Interviewer: The target is a polymerase nucleotidyl transferase domain-containing protein from Thermoprotei: MAERIEYFNNWRKYAYEICASLKKVLQDVMVVVFGSVVSGNYVPSLSDIDILIVSDKVGGILWQAKMNLYILSELKSDITPFEFHYSNWKDYEEFYKEFFNPRVEIRC

Here is the starting antibody Fv, with heavy (HC) and light (LC) chains each numbered sequentially: VH: QVQLVQSGAEVKKPGASVKVSCKAFGYTFTDYPMHWVRQAPGQGLEWVGWIHPLFGKARYAQKFQGRVTMTRDTSISTAYMELSRLRSDDTAVYYCARNNGTGLYGAMDYWGQGTMVTVSS VL: DIQMTQSPSSVSASVGDRVTIACQASQSISDDLNWYQQRPGKAPQLLIYKASTLQSGVPSRFSGSGSGTDFTLTINSLQPEDFATYYCQQSDKVPSTFGGGTKLEIK

Predicted structure:
């Protein structure tokens, strides 16, 4: 509970750290935070912090699983409230932007 | 292991509705759209529509607009397709198929076994 | 909607032959072209995605090429199990659309 509250109180800081870590292995990446944490309508014990990772380097299921593990290792934790989702730039611009309101776009 | 398991065959009369289910195993259900594709006997493949399970947002081919509804239940990783006001030319095998993750409208890398829907008087 | 025109509609060939199937899009779809094989009574199976990338587990005798509007699927050294119908599908725009299919019959 206390560790989850730390993530929810500081979600913007962690989202930037996630973006910075991803930039080390991806050339062009953006992180988008959306969902209840951005609107302020969340319950720390129950909610997730939804993170969309936007890059043209996004691969399939195995690639995404490896990337999730990389992010968790960079955060030095294996228990976080983050829920990771992936998109290329075309799909973000043509679809996801329509539905992610409110959202916070993090460019690092 | 990725697997899609569909509900069983249905026999319906014209004017009725049918709801086909597709339960997903072996991946994060909300990360990938689910396509629905049908194939009438002896005919080619026809895209019916797709749903993104994260938001429950769907897109349909124009010929089905107004008659098809795609939904999902994320708690049981299951997608649904409901087709209403059935006609005899809706007789087909209906497939669910998973997006392969190369884009929002990516290739269909895993397919359900198909659900035969027969519409007859 | 993007119309996908597939040719030929059917082809007869012998085991060991090389077969090429063409698919043409009504507008550019970049490399968002996928190929499927469907054996009688079975669900389709993905062969190739993004025009030329071979799906895991698909024999190397299958290959794809093309970009923009013109694409081909090539089967080198046909095997008896390649008797099937082949479909192309564009995944660039909604609605996604399929070609009409090519039935490969083995002599």
């Amino acid at each position: 509970m206390a560790e989850r509250i730390e993530y929810f109180n500081n979600w913007r800081k962690y989202a930037y750290e996630i973006c910075a870590s991803l930039k080390k292995v991806l050339q062009d990446v953006m992180v988008v935070v959306f969902g209840s944490v951005v609107s302020g309508n969340y319950v720390p014990s129950l909610s997730d912090i939804d993170i969309l990772i936007v890059s043209d380097k996004v691969g399939g299921i195995l690639w995404q699983a490896k990337m999730n593990l990389y992010i968790l290792s960079e955060l030095k934790s294996d228990i976080t409230p983050f829920e990771f989702h992936y998109s290329n730039w075309k799909d973000y611009e043509e679809f996801y932007k329509e539905f992610f309101n409110p959202r916070v776009e993090i460019r690092c | 292991q990725v697997q899609l398991v569909q509900s069983g065959a249905e026999v319906k009369k014209p004017g009725a509705s049918v709801k086909v289910s597709c339960k997903a195993f072996g991946y994060t259900f909300t990360d990938y759209p689910m396509h629905w594709v049908r194939q009438a006997p002896g005919q080619g493949l026809e895209w019916v529509g797709w749903i993104h399970p994260l938001f429950g947002k769907a897109r349909y081919a124009q010929k089905f607009q107004g008659r098809v509804t795609m939904t999902r239940d994320t708690s049981i990783s299951t997608a649904y397709m409901e087709l209403s006001r059935l006609r005899s030319d809706d007789t087909a095998v209906y497939y669910c198929a998973r997006n392969n993750g190369t884009g929002l409208y990516g290739a269909m890398d895993y397919w359900g076994q198909g659900t035969m829907v027969t519409v007859s008087s | 909607d993007i119309q996908m025109t597939q040719s030929p509609s059917s082809v007869s060939a012998s085991v060991g032959d090389r077969v090429t199937i063409a698919c043409q899009a009504s507008q550019s779809i970049s490399d968002d072209l996928n190929w499927y094989q469907q054996r009688p009574g079975k669900a389709p199976q993905l062969l190739i995605y993004k025009a030329s990338t071979l799906q895991s587990g698909v024999p190397s005798r299958f290959s794809g090429s093309g970009s923009g509007t013109d694409f081909t699927l090539t089967i080198n050294s046909l095997q008896p199990e390649d008797f099937a119908t082949y479909y192309c599908q564009q995944s660039d725009k909604v609605p996604s659309t399929f070609g009409g299919g090519t039935k490969l019959e083995i002599k």

Designer: All structures and binding effects here are model predictions, so experiments might show otherwise.

Interviewer: What does HC F55Y do?

Designer: HC Phe55, in CDR-H2, has no known partners because the starting antibody cannot be placed reliably. The replacement is expected to enhance affinity, making this mutant our template. Tyrosine packs against target His85, Tyr96 and Phe100, and its hydrogen bond to His85 probably anchors the loop.

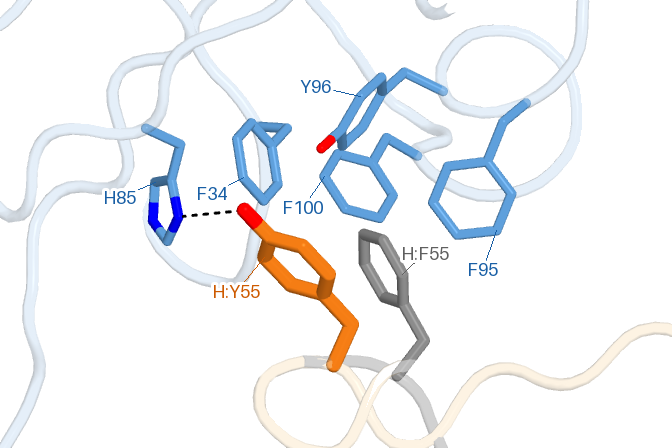
HC F55Y, with the old side chain gray, the new orange, and target residues including His85, Tyr96 and Phe100 blue. Only one of the repeated predictions is pictured each time, with dashes for its possible hydrogen bonds; the discussion ignores those that don't recur across predictions.

Interviewer: What about HC A58L with HC G103N?

Designer: HC Ala58 grazes target Phe99, and HC Gly103, in CDR-H3, grazes target Asp91. The pair is expected to reduce affinity sharply. No reliable complex emerges; either larger residue might crowd its surroundings.

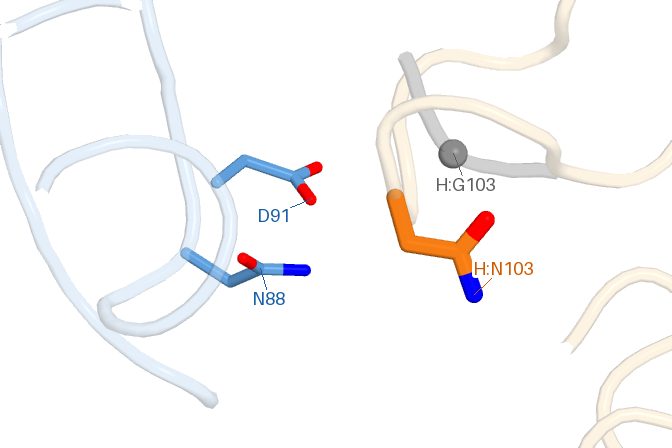
HC G103N near target Asn88 and Asp91.

Interviewer: And HC Y55M with HC L104I?

Designer: HC Tyr55 holds target His85, while HC Leu104 contacts target Phe95 and Asp91, hydrogen-bonding the latter through its backbone. Reduced affinity is expected. Placement becomes uncertain, perhaps partly because methionine lacks tyrosine's ring and hydroxyl.

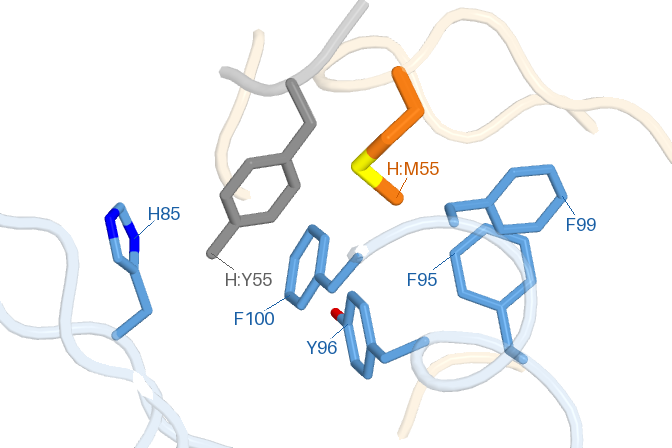
HC Y55M near target His85, Tyr96 and Phe100.

Interviewer: How does HC K57W with LC K93N fare?

Designer: HC Lys57 lies against target Phe95 and Phe99; LC Lys93 salt-bridges target Glu94. A large reduction in affinity is expected, with no dependable structure. Tryptophan's bulk or the lost positive charges could be responsible.

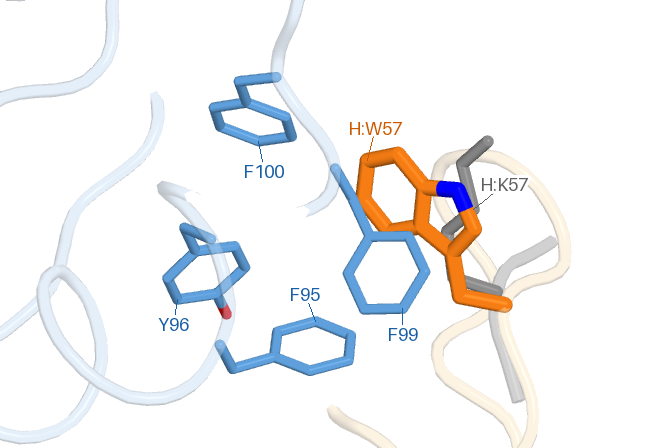
HC K57W near target Phe95 and Phe99.

Interviewer: What about LC D92L with LC K93V?

Designer: In CDR-L3, LC Asp92 holds target Lys90 by a salt bridge and backbone hydrogen bond, while LC Lys93 pairs with target Glu94. This mutant is expected to reduce affinity greatly. Its position is unresolved, plausibly because hydrophobic side chains cannot pair with those charges.

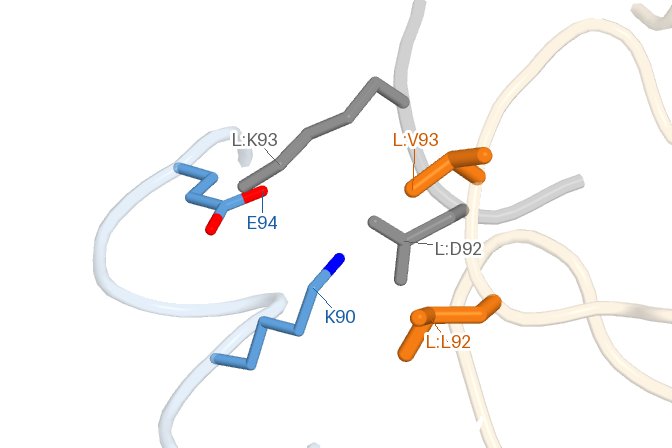
LC D92L and K93V near target Lys90 and Glu94.

Interviewer: And HC Y55D with HC L104N?

Designer: HC Tyr55 and Leu104 together cover target His85, Phe95, Tyr96 and Phe100. Replacing both is expected to reduce affinity severely. No trustworthy arrangement appears; short polar groups probably suit these rings poorly.

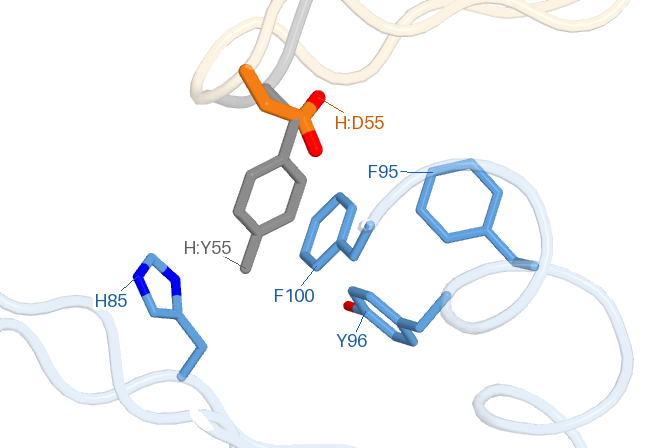
HC Y55D overlaid on the template's pose, near target His85, Tyr96 and Phe100.

Interviewer: What happens with HC F29L and HC G103F?

Designer: HC Phe29, in CDR-H1, has no lasting target contact, and HC Gly103 only brushes target Asp91. Enhanced affinity is expected, so both replacements enter the template. HC Phe103 rests on target Val58, Ser87 and Asn88. HC Thr102 gains packing with target Ile61, and HC Tyr105 with target Lys90 and Glu94. CDR-H3 seems better seated, though either replacement may contribute.

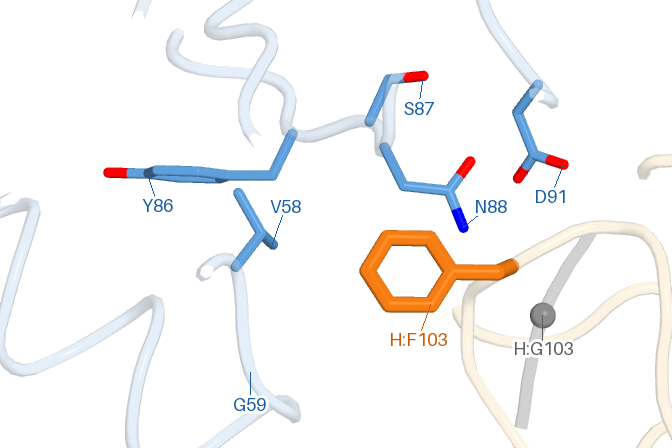
HC G103F near target Val58, Ser87 and Asn88.

Interviewer: And HC T102D alone?

Designer: HC Thr102 touches target Ile61 and hydrogen-bonds to target Gln64. Aspartate is expected to reduce affinity sharply. The complex becomes uncertain, probably because a charge is costly beside hydrophobic isoleucine.

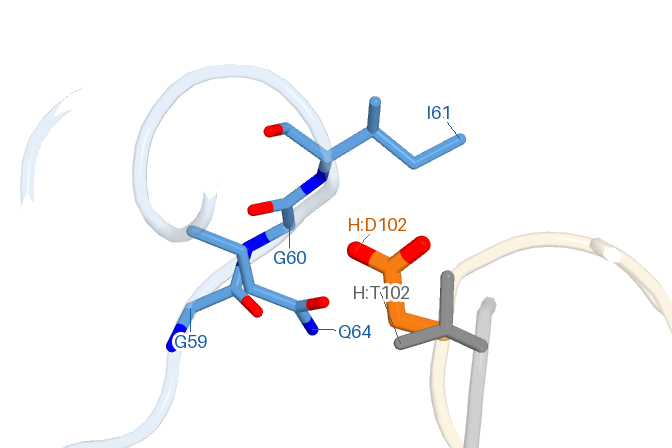
HC T102D near target Ile61 and Gln64.

Interviewer: How about HC R59G with HC L104N?

Designer: HC Arg59 salt-bridges target Glu98, touches Phe95 and hydrogen-bonds to Glu94's backbone; HC Leu104 covers target Asp91 and Phe95. Greatly reduced affinity is expected, without a reliable placement. Losing both a charge pair and hydrophobic cover may explain it.

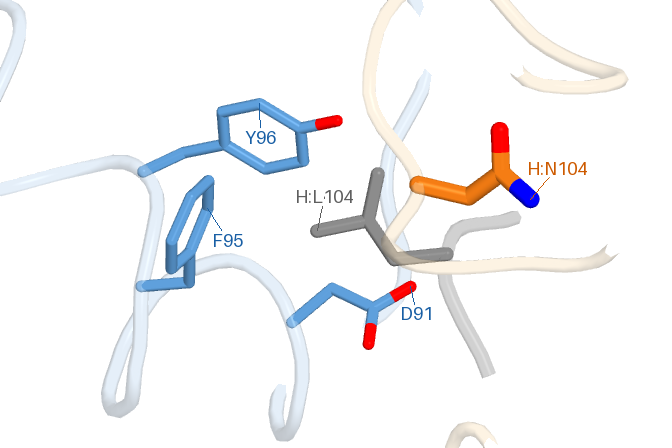
HC L104N near target Asp91 and Phe95.

Interviewer: What do HC Y55S and HC F103H do?

Designer: HC Tyr55 meets target His85, Tyr96 and Phe100; HC Phe103 meets target Val58, Ser87 and Asn88. These replacements are expected to reduce affinity greatly. Serine keeps only Phe100, and histidine just skims target Asn88 and Asp91. The antibody shifts, bringing HC Asp31 near target Glu83, so repulsion may compound the lost packing.

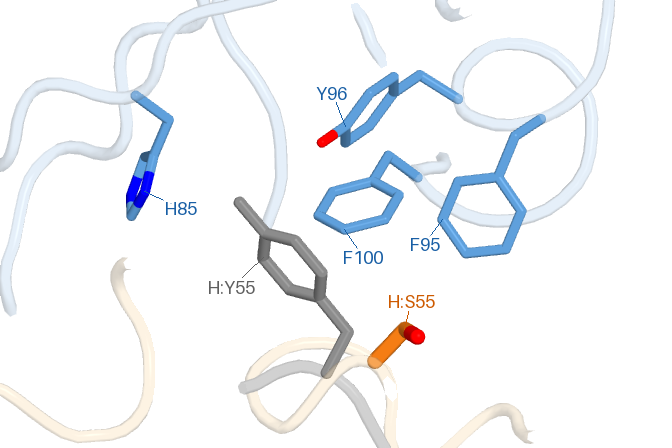
HC Y55S near target His85, Tyr96 and Phe100.

Interviewer: And HC D31S with HC Y105W?

Designer: HC Asp31 touches target Ile61. HC Tyr105 lies along target Lys90, Asp91 and Glu94, hydrogen-bonding the last. A steep reduction in affinity is expected. No clear binding mode remains, possibly because tryptophan is bulkier and lacks the hydroxyl, though serine may share responsibility.

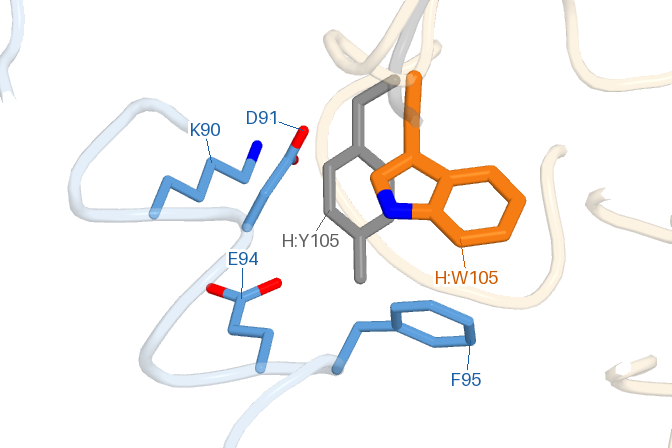
HC Y105W overlaid on the template's pose, near target Lys90, Asp91 and Glu94.

Interviewer: What about HC Y55I by itself?

Designer: HC Tyr55 bonds to target His85 and packs with Tyr96 and Phe100. Isoleucine is expected to reduce affinity sharply. It touches target Phe95, Phe99 and Phe100 but misses His85, and HC Lys57 loses Phe95. Although HC His52 gains contacts, hydrophobic packing apparently cannot replace tyrosine's reach and hydrogen bond.

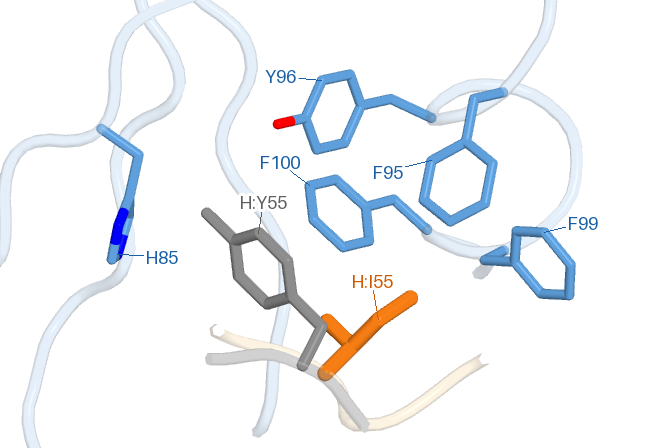
HC Y55I near target His85, Phe95, Phe99 and Phe100.

Interviewer: And HC D31I?

Designer: HC Asp31 sits against target Ile61. This replacement is expected to reduce affinity. Isoleucine keeps that contact, but HC Tyr105 loses packing with target Lys90 and Glu94, suggesting an indirect effect on CDR-H3.

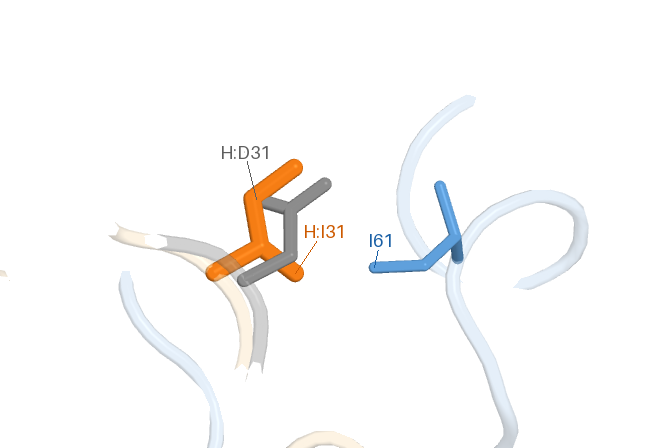
HC D31I near target Ile61.

Interviewer: How does LC S30D with LC S96R fare?

Designer: Neither serine contacts the target consistently. The pair is expected to enhance affinity and joins the template. The new residues make no steady contact either. HC His52 gains target Phe95, while LC Lys93 loses its salt bridge to target Glu94, so the contacts leave the improvement unexplained.

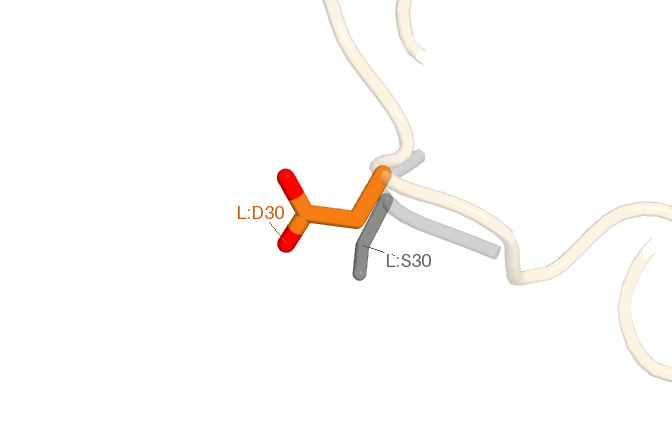
LC S30D, with no target residue close enough to draw.

Interviewer: What about HC R59K with HC F103L?

Designer: HC Arg59 engages target Glu94, Phe95 and Glu98; HC Phe103 covers target Val58, Ser87 and Asn88. Enhanced affinity is expected, and this mutant becomes the template. Lysine keeps the Glu98 salt bridge and touches target Phe99, while leucine retains Ser87 and Asn88. The smaller residues may fit more comfortably, but their effects cannot be separated.

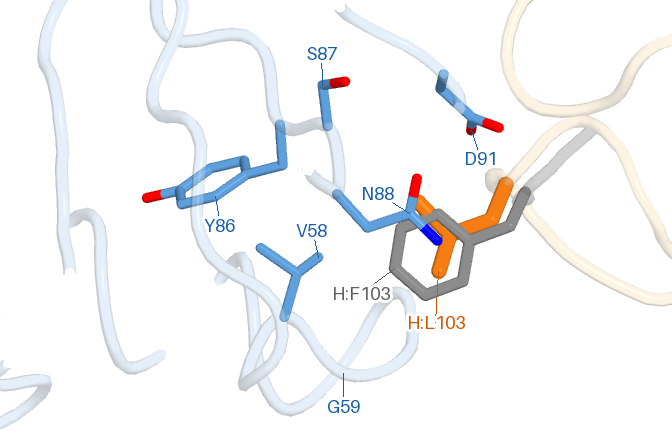
HC F103L near target Val58, Ser87 and Asn88.

Interviewer: And HC Y32Q with HC L103I?

Designer: HC Tyr32 brushes target Ile61; HC Leu103 rests on target Ser87 and Asn88. Together the replacements are expected to reduce affinity greatly. Glutamine makes no lasting contact, isoleucine keeps only Asn88, and HC Thr102 loses Ile61. Either replacement could be unsettling CDR-H3.

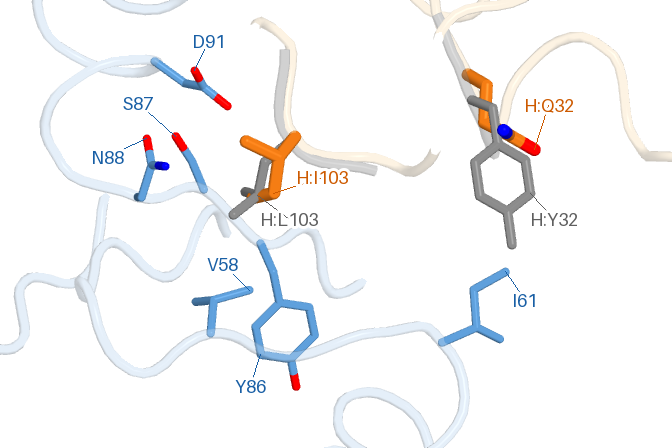
HC L103I and Y32Q near target Ile61, Ser87 and Asn88.

Interviewer: What happens with HC Y55K and HC T102S?

Designer: HC Tyr55 contacts target His85, Tyr96 and Phe100; HC Thr102 contacts target Ile61 and Gln64. A large reduction in affinity is expected. Lysine salt-bridges target Asp50 but keeps only Phe100 among the rings; serine bonds to Gln64 but loses Ile61. The new charge pair apparently cannot repay those losses.

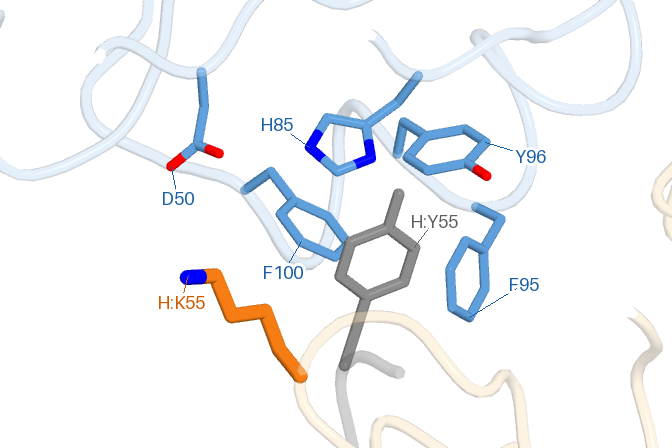
HC Y55K near target Asp50, His85 and Phe100.

Interviewer: How about HC Y55R with HC T102V?

Designer: HC Tyr55 and Thr102 hydrogen-bond to target His85 and Gln64, respectively. This mutant is expected to reduce affinity severely. It cannot be positioned with confidence, perhaps because both hydroxyls are gone.

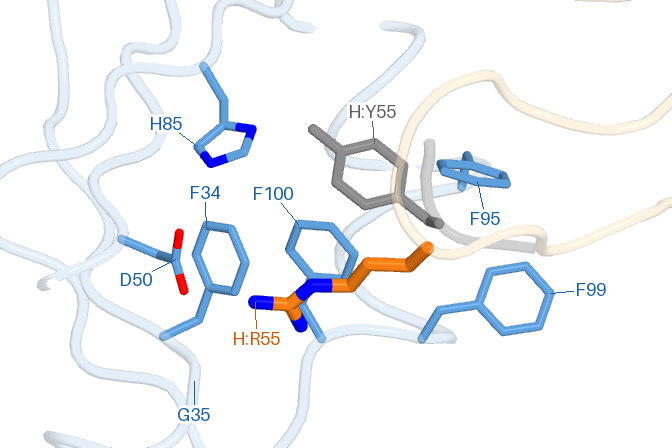
HC Y55R overlaid on the template's pose, near target Asp50, His85 and Phe100.

Interviewer: Which design comes out best?

Designer: The template carrying HC F29L, F55Y, R59K and G103L, plus LC S30D and S96R. Its interface is confidently modelled, and it is expected to enhance affinity greatly over the start: VH: QVQLVQSGAEVKKPGASVKVSCKAFGYTLTDYPMHWVRQAPGQGLEWVGWIHPLYGKAKYAQKFQGRVTMTRDTSISTAYMELSRLRSDDTAVYYCARNNGTLLYGAMDYWGQGTMVTVSS VL: DIQMTQSPSSVSASVGDRVTIACQASQSIDDDLNWYQQRPGKAPQLLIYKASTLQSGVPSRFSGSGSGTDFTLTINSLQPEDFATYYCQQSDKVPRTFGGGTKLEIK

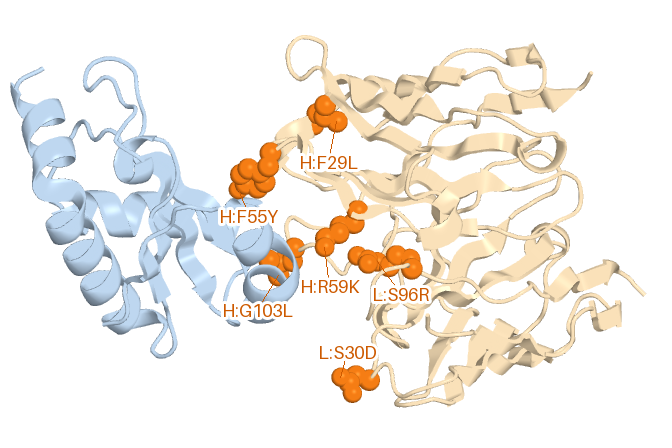
The final complex, with target pale blue, binder pale orange and side chains differing from the start as orange spheres.

Interviewer: What does this target want from a binder?

Designer: The predictions favor tyrosine at HC 55, bonding to target His85 and packing against Tyr96 and Phe100. They favor covering target Phe95 with the rings and carbon chains of HC Trp50, His52, Lys57 and Leu104. In CDR-H3, threonine at HC 102 offers both packing and a hydrogen bond, leucine or phenylalanine at HC 103 covers target Ser87 and Asn88, and HC Tyr105 bonds to target Glu94. Complementary charges complete the site: positive at HC 59 for target Glu98, negative at LC 92 for target Lys90.

The clearest things to avoid are isoleucine at HC 55 or 31 and aspartate at HC 102. With less certainty, because those replacements come in pairs, the predictions also disfavor polar residues or isoleucine at HC 103 and 104, and removing the charges at HC 59 or LC 92.